The target is a LysM domain-containing protein from Micrococcales.

Target sequence: MHPPAPVARLVTGPSAPASTEVVVHRGDSLWTIARRDLGPGATDTEVAAAWPHWYAANRDVIGPDPDLLRPGQRLRAPVGAHP

Starting nanobody, numbered sequentially along the chain: QVQLQESGGGLVQPGGSLRLSCAASGTLSFLGTIGWYRQAPGKERELVASILGGSFTIYAESVEGRFTISRDNVKNTLYLQMNSLKPEDTAMYYCRDSANDSWGQGTQVTVSS

Backbone model:
């Protein structure tokens, strides 16, 4: 018997302002989505701090495991933590 | 490569408590997810509790209020305090470090009346 294989599930008030919705593409993770949103100069530490807020804002769409995104899911950028 | 070793599982009566430990052979990465998954026989593996990005904690709805994830950075160890255990919590519990693509071998938790 071997351990469970890694899941390759591509292998996820007033209304918030009309902010950009992001469609999940094959191969995306919340980490890669957050990195794209932050831009090319973002450090790994900055991305690490940001991506959990993507989960928090989209838990109802993504479901209980932040590592299991599905292509076609529509995510909203996190808004409530803007300083 | 980070190797993960779980311990602390066992047989416990409903309402009881257990504390699971996950010792890492190297530095755990907190850039991604570090957490606990469980798998009961015949079921898909499910997330139980996780620390996201080093500081943001989440819990499965079924365990919220009963389980607490924590870590000790000095000992390089992840913990899961499990209180008010129910028969439905019976499963093999696995530690996961997603950034290092690492899983432990699992520790069995059995809650039986």
């Amino acid at each position: 018997m071997h351990p469970p294989a890694p899941v390759a599930r591509l292998v996820t008030g007033p209304s918030a302002p009309a902010s950009t919705e992001v469609v999940v593409h094959r191969g995306d993770s919340l980490w890669t989505i957050a990195r794209r949103d932050l831009g090319p100069g973002a450090t790994d530490t900055e991305v690490a701090a940001a991506w959990p807020h993507w989960y928090a804002a989209n838990r109802d769409v993504i479901g209980p495991d932040p590592d299991l995104l599905r292509p076609g899911q529509r995510l909203r950028a996190p808004v409530g933590a803007h300083p | 490569q980070v190797q993960l070793q779980e311990s602390g599982g066992g047989l416990v009566q409903p309402g009881g408590s257990l504390r699971l430990s996950c010792a890492a052979s190297g530095t755990l990465s907190f850039l991604g997810t570090i957490g606990w998954y469980r798998q009961a026989p015949g079921k898909e593996r499910e997330l139980v509790a996780s620390i996201l990005g080093g500081s943001f904690t989440i819990y499965a709805e079924s365990v919220e209020g009963r389980f607490t994830i924590s870590r000790d950075n000095v000992k390089n160890t992840l913990y899961l305090q499990m209180n008010s255990l129910k028969p439905e919590d019976t499963a093999m519990y696995y530690c996961r470090d997603s950034a290092n693509d690492s899983w432990g071998q699992g520790t069995q938790v059995t809650v039986s009346s």

Every structure and outcome here is computed by a structure prediction model, and no binding has been measured.

Q: What happens when the nanobody takes two CDR1 mutations, Leu31 to Thr and Thr33 to Ile?

A: The variant scores far below the starting design, which remains the parent sequence, the best so far and the basis for new variants. In the parent, the Leu31 backbone hydrogen-bonds to target Trp51, while Thr33 rests against Trp51 and hydrogen-bonds to target Asp67. The variant cannot be placed reliably on the target. Losing the hydroxyl at position 33 may matter, but the two mutations cannot be judged separately.

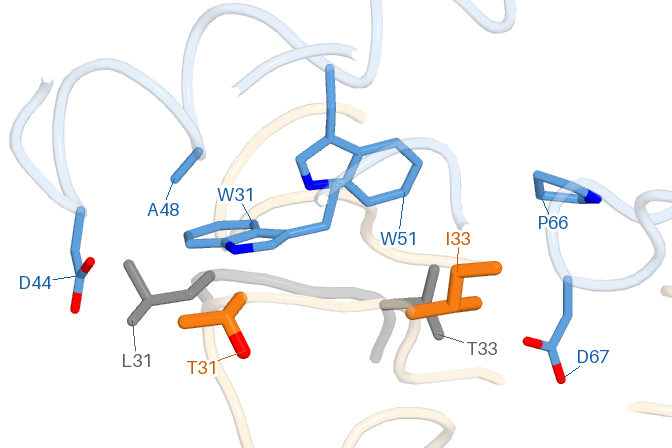
Leu31 to Thr and Thr33 to Ile, with old side chains in gray, new ones in orange, and target residues including Trp31, Trp51 and Asp67 in blue. In every panel, a dashed line is a polar contact in that particular model; some don't hold up in repeat predictions, and the text doesn't count them.

Q: How does Phe56 to Ile, in CDR2, fare?

A: It is predicted to be very damaging. The parent's Phe56 lies against Pro52 and Ala56 on a helical stretch of the target, and with isoleucine no convincing complex emerges. Both side chains are hydrophobic, which suggests that the ring's reach or flat shape matters too.

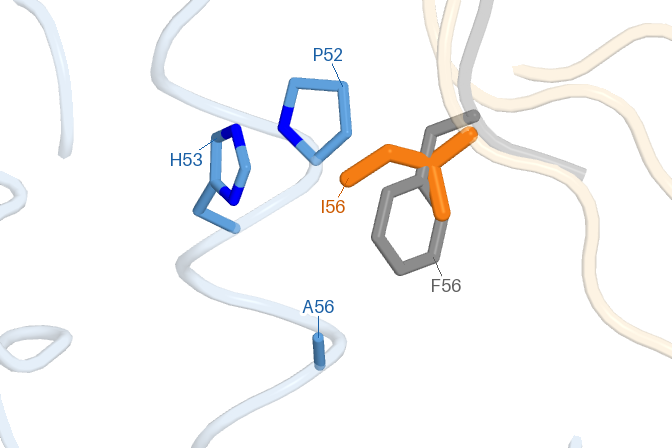
Phe56 to Ile, shown with target Pro52, His53 and Ala56.

Q: What about Phe56 to Met together with Tyr59 to Glu, both in CDR2?

A: The calculation strongly disfavors the pair. It replaces both the ring over target Pro52 and Ala56 and a tyrosine whose backbone hydrogen-bonds to target Arg59. The resulting arrangement is too uncertain to show what methionine or glutamate does instead, and either could be responsible.

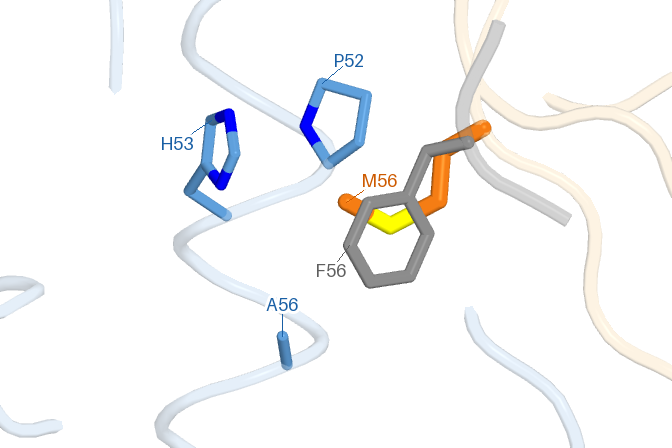
Phe56 to Met beside Pro52, His53 and Ala56 of the target.

Q: What does Leu31 to Lys do in CDR1?

A: It is favored by the calculation, and this variant becomes the parent sequence. Lys31 lies against target Trp31, and the backbone hydrogen bond to target Trp51 now comes from binder Phe30 instead of position 31. Binder Thr33 shifts its packing from Trp51 to target Pro66, and Ser98 in CDR3 gains a hydrogen bond to target Asp67, while binder Tyr59 lets go of target Arg59. A long, positively tipped side chain plausibly suits a tryptophan ring, though the benefit may also come from the wider rearrangement.

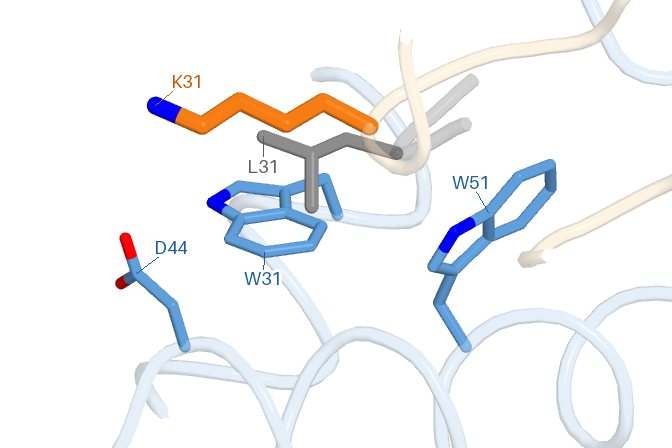
Leu31 to Lys with target Trp31, Asp44 and Trp51, the old binder overlaid on the new pose.

Q: How does the calculation treat Thr33 to Lys, in the same loop?

A: This variant scores below the parent sequence. Lys33 still touches target Pro66 and Asp67 and exchanges threonine's hydrogen bond to Asp67 for a salt bridge, while the binder's framework Leu47 meets target Asp65. The contacts alone do not explain the drop, though pinning down a flexible, charged side chain may cost more than the bridge returns.

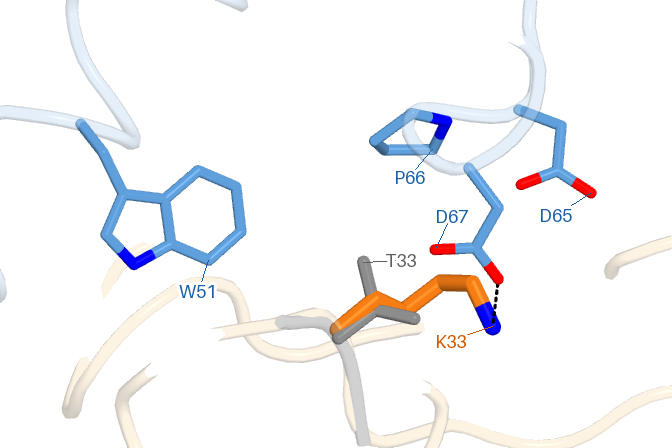
Thr33 to Lys among target Trp51, Asp65, Pro66 and Asp67.

Q: What follows from Gly53 to Asn in CDR2?

A: The mutation is predicted to be very harmful. Gly53 only grazes target Ala48, Trp51 and Pro52. Asparagine presses against Ala48 and hydrogen-bonds to its backbone, and binder Lys31 gains a salt bridge to target Asp44. These gains leave the result unexplained. Perhaps the loop needs glycine's small size or its unusual backbone angles.

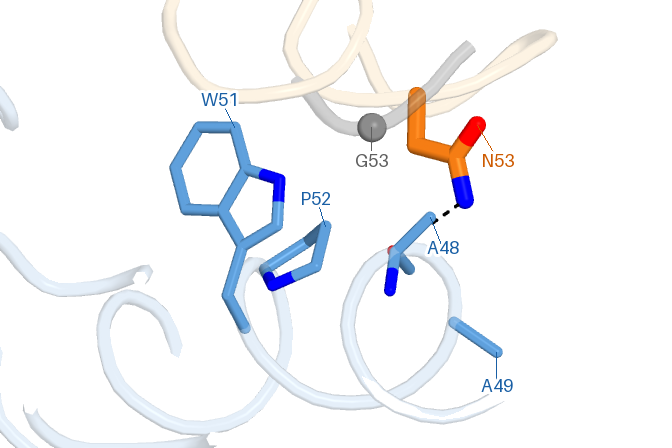
Gly53 to Asn with target Ala48, Ala49, Trp51 and Pro52.

Q: Where does Phe56 to Asn leave the design?

A: It is disfavored relative to the parent sequence. Asn56 keeps contact with target Pro52 but no longer reaches Ala56. A short polar amide is probably a poorer cover for this nonpolar patch than a phenyl ring.

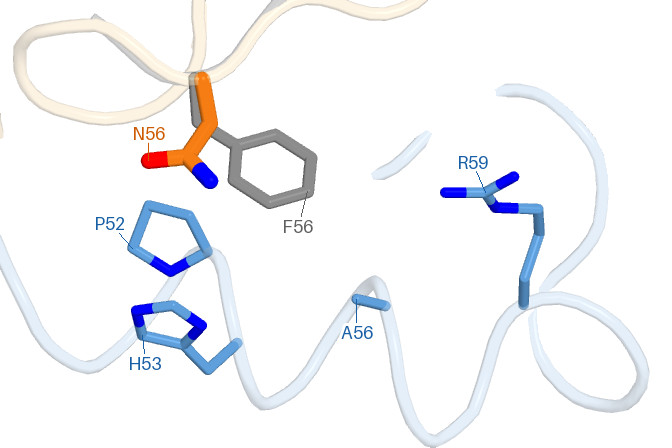
Phe56 to Asn near target Pro52, His53, Ala56 and Arg59.

Q: What if Phe30 to Leu in CDR1 is combined with Leu52 to Val in CDR2?

A: The combination scores far below the parent sequence. Position 30 keeps its backbone hydrogen bond to target Trp51. The visible loss is at binder position 52, where leucine spans target Trp51, Pro52, Tyr55 and Pro66, but valine falls short of Tyr55 and Pro66. Binder Ser55 picks up contact with Pro52. An underfilled hydrophobic site is a likely explanation, although Leu30 may contribute.

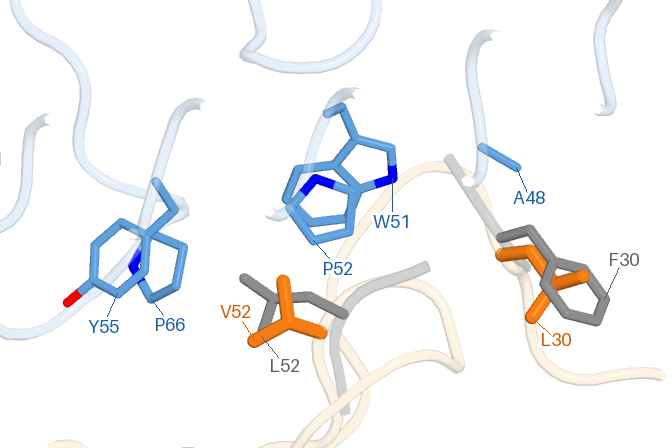
Phe30 to Leu and Leu52 to Val, with target Trp51, Pro52, Tyr55 and Pro66.

Q: How do Phe30 to Ser and Gly32 to Phe fare together in CDR1?

A: They are predicted to be highly damaging. Ser30 preserves the backbone bond to target Trp51. Where Gly32 merely brushes target Trp51 and Asp67, Phe32 sits against Asp67, and the binder's framework Tyr37 loses its hydrogen bond and packing with target Asp65. A bulky nonpolar ring may be a poor neighbor for a carboxylate, but its effect is mixed with that of removing the ring at position 30.

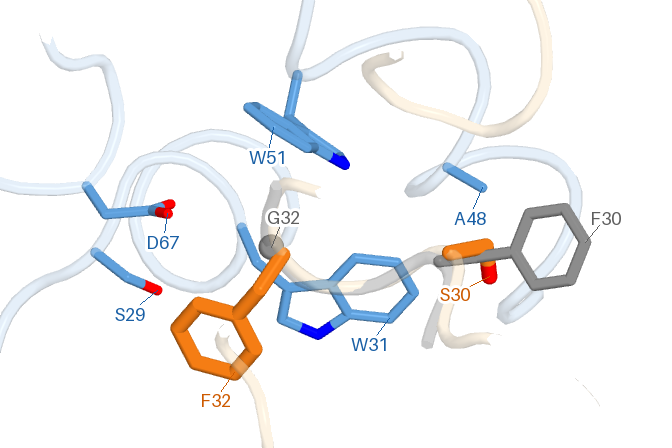
Phe30 to Ser and Gly32 to Phe, with target residues including Trp31, Trp51 and Asp67.

Q: What is the effect of Phe56 to Glu?

A: The calculation disfavors it. Like asparagine, glutamate touches target Pro52 but gives up Ala56, and here binder Tyr37 also stops packing against target Asp65. This again suggests that the patch prefers a broad nonpolar partner.

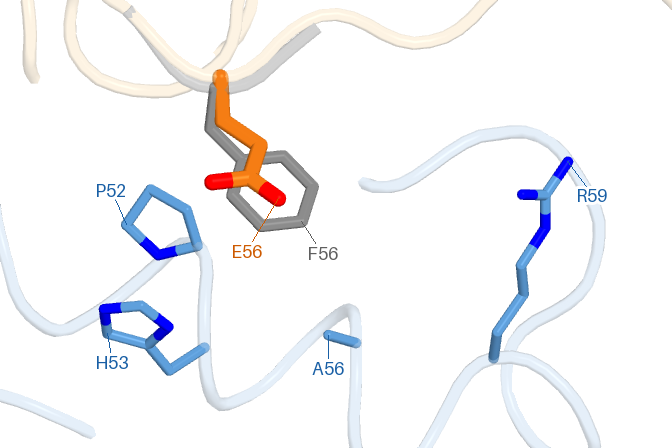
Phe56 to Glu alongside target Pro52, His53, Ala56 and Arg59.

Q: And Leu52 to Trp, in CDR2?

A: Tryptophan is predicted to be very harmful. The model no longer settles on a trustworthy complex, so there are no new contacts to read. The space that leucine occupies among target Trp51, Pro52, Tyr55 and Pro66 may be too tight for a rigid double ring.

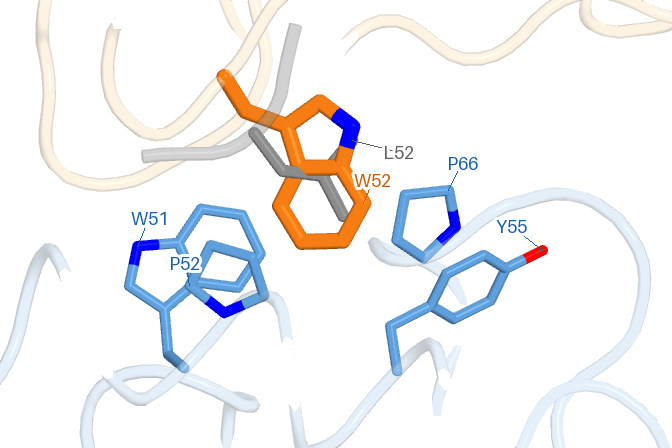
Leu52 to Trp with target Trp51, Pro52, Tyr55 and Pro66.

Q: What comes of pairing Gly32 to Ala with Leu52 to Tyr?

A: This variant is strongly disfavored, and its position on the target is unresolved. Alanine adds only a methyl group near target Trp51 and Asp67, whereas tyrosine brings a ring and a hydroxyl to leucine's hydrophobic site. Tyrosine seems the likelier cause, but this pair alone cannot establish that.

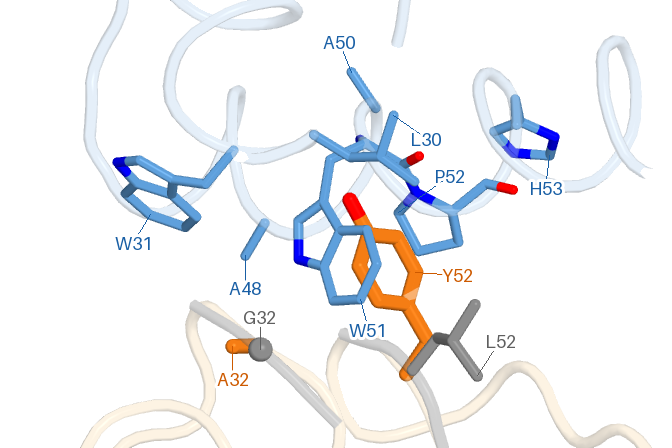
Gly32 to Ala and Leu52 to Tyr, overlaid on the earlier design's pose, with target residues including Trp31, Trp51 and Pro52.

Q: How does reversing a CDR1 charge, Lys31 to Glu, play out?

A: Glutamate scores below lysine. It still lies against target Trp31 and even adds a backbone hydrogen bond to target Trp51, so lost contact is not the evident cause. Charge may be, since an electron-rich tryptophan ring and the target's nearby Asp44 should both suit a positive residue better.

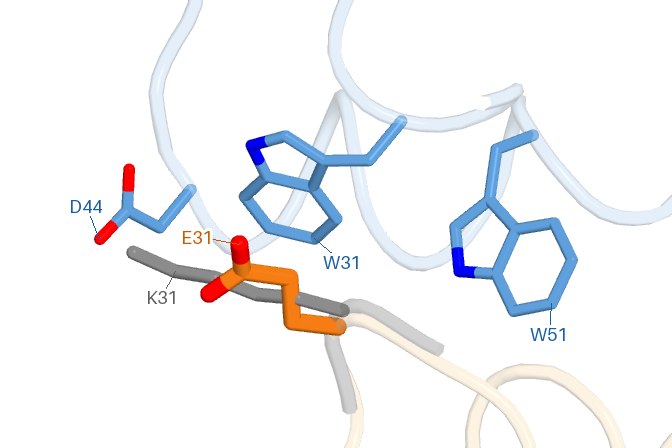
Lys31 to Glu beside target Trp31, Asp44 and Trp51.

Q: What does Gly32 to Asn do, one position along?

A: It is predicted to be severely damaging. Asn32 makes only glancing contact with target Trp51 and loses glycine's light touch on Asp67, while binder Tyr37 no longer packs against target Asp65. These changes are small for so large an effect, and the amide may simply be hard for the loop to accommodate.

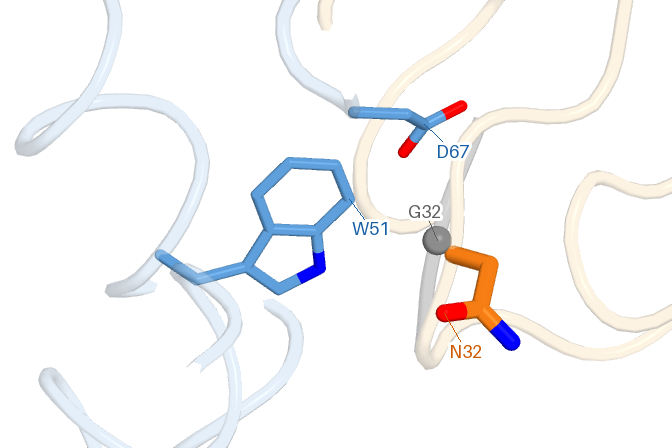
Gly32 to Asn with target Trp51 and Asp67.

Q: What about Gly32 to Ser in CDR1 with Ile58 to Met in CDR2?

A: The pair is predicted to be advantageous, and both mutations join Lys31 in the parent sequence. Ser32, like glycine, only skims target Trp51 and Asp67, but its neighbor Thr33 gains a backbone hydrogen bond to Asp67. Met58 keeps isoleucine's contact with target Tyr55 and drops the one with Pro66, and binder Tyr37 disengages from target Asp65. A better-seated CDR1 may outweigh those losses, though neither mutation can be credited alone.

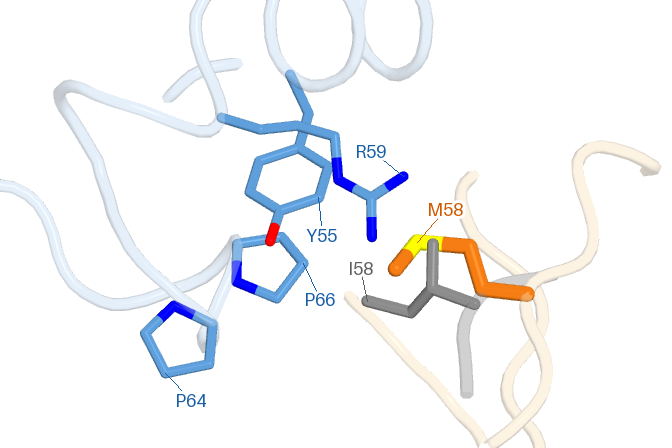
Ile58 to Met with target Tyr55, Arg59, Pro64 and Pro66.

Q: How does Thr33 to His, in CDR1, compare with this parent?

A: It scores far below it. His33 retains the side-chain and backbone hydrogen bonding to target Asp67 and still touches Pro66, but it no longer packs against Asp67. Threonine's compact shape may therefore matter alongside its ability to hydrogen-bond.

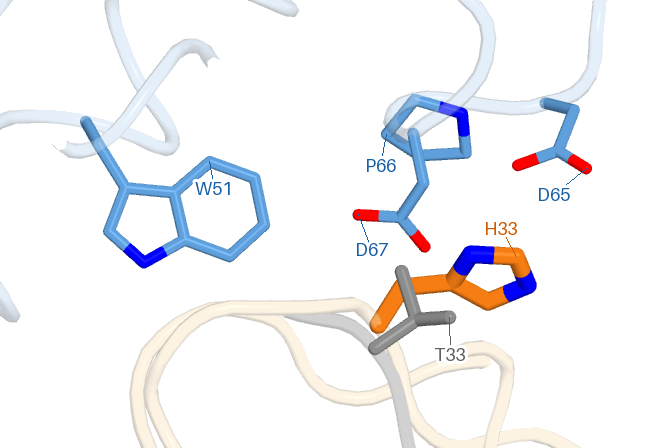
Thr33 to His among target Trp51, Asp65, Pro66 and Asp67.

Q: What happens with Leu52 to Ile, which moves a branch in the side chain?

A: The calculation strongly disfavors it. Ile52 reaches target Trp51, Pro52 and Tyr55 but misses Pro66. The losses spread, as binder Thr33 stops packing against target Pro66 and Asp67, and binder Phe56 loses the contact it makes with target His53 in the parent. Since the two residues are isomers, shape is the likely issue: isoleucine, like valine, branches right next to the backbone.

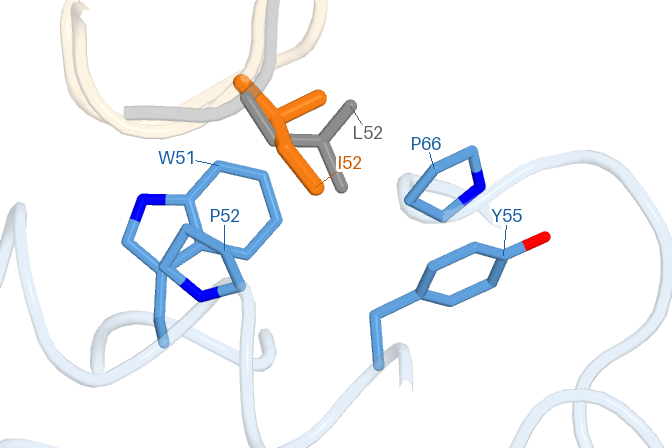
Leu52 to Ile beside target Trp51, Pro52, Tyr55 and Pro66.

Q: What is the result of Lys31 to Tyr plus Thr33 to Asn?

A: Together they are predicted to be very harmful. They replace the lysine on target Trp31 and the threonine that engages target Pro66 and Asp67, and no dependable binding geometry remains. How the damage divides between them is unknown.

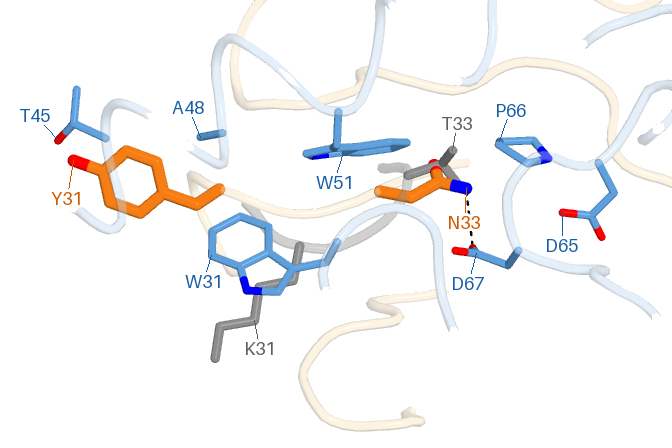
Lys31 to Tyr and Thr33 to Asn, with target residues including Trp31, Trp51, Pro66 and Asp67.

Q: How does Leu52 to Tyr fare by itself?

A: It scores far below the parent sequence, and the model cannot place the nanobody with any assurance. Tyrosine is thus damaging without Ala32 alongside it. As with tryptophan, an aromatic ring probably fits poorly where leucine nestles among target Trp51, Pro52, Tyr55 and Pro66.

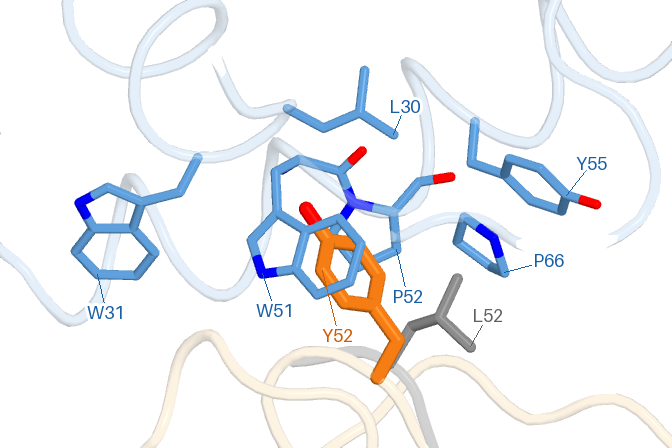
Leu52 to Tyr, overlaid on the earlier design's pose, with target residues including Trp51, Pro52, Tyr55 and Pro66.

The best design overall carries Leu31 to Lys, Gly32 to Ser and Ile58 to Met. It scores far above the starting nanobody, and its interface is predicted with moderate confidence.

Final sequence: QVQLQESGGGLVQPGGSLRLSCAASGTLSFKSTIGWYRQAPGKERELVASILGGSFTMYAESVEGRFTISRDNVKNTLYLQMNSLKPEDTAMYYCRDSANDSWGQGTQVTVSS

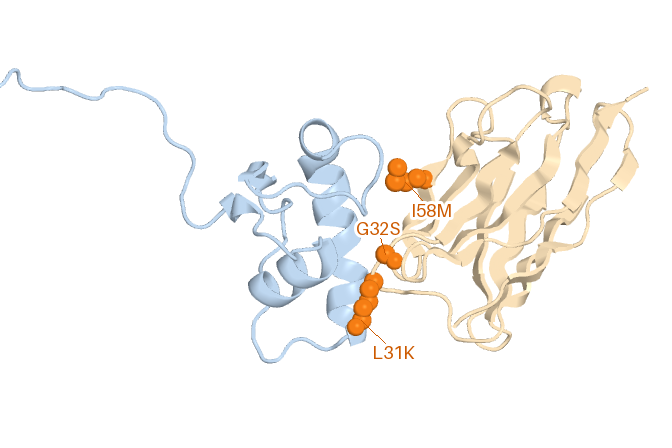
The whole final complex, with the target in pale blue, the binder in pale orange, and the side chains that differ from the start as orange spheres.

The predictions favor a binder that covers the target's helical surface with well-fitted nonpolar side chains from CDR2. Binder position 52 wants leucine, which bridges target Trp51, Pro52 and Tyr55 to Pro66 in the neighboring loop. Position 56 does best with phenylalanine across target Pro52, His53 and Ala56, and Met58 adds contact with Tyr55.

In CDR1, the calculation prefers a long, positive lysine at 31 against target Trp31 and a compact, hydrogen-bonding threonine at 33 against target Pro66 and Asp67. Binder Ser98 also bonds to Asp67, and the Phe30 backbone bonds to target Trp51. Small residues appear to suit the lightly touching positions, with glycine at 53 and glycine or serine at 32, though Ser32 and Met58 are supported only as a pair.

The predictions argue against aromatic or beta-branched residues at binder position 52, replacing the ring at 56, a negative charge at 31, larger side chains at 33, and asparagine at 32 or 53. They also caution against judging a mutation by a new hydrogen bond or salt bridge, since variants that gain one can still score below their parent.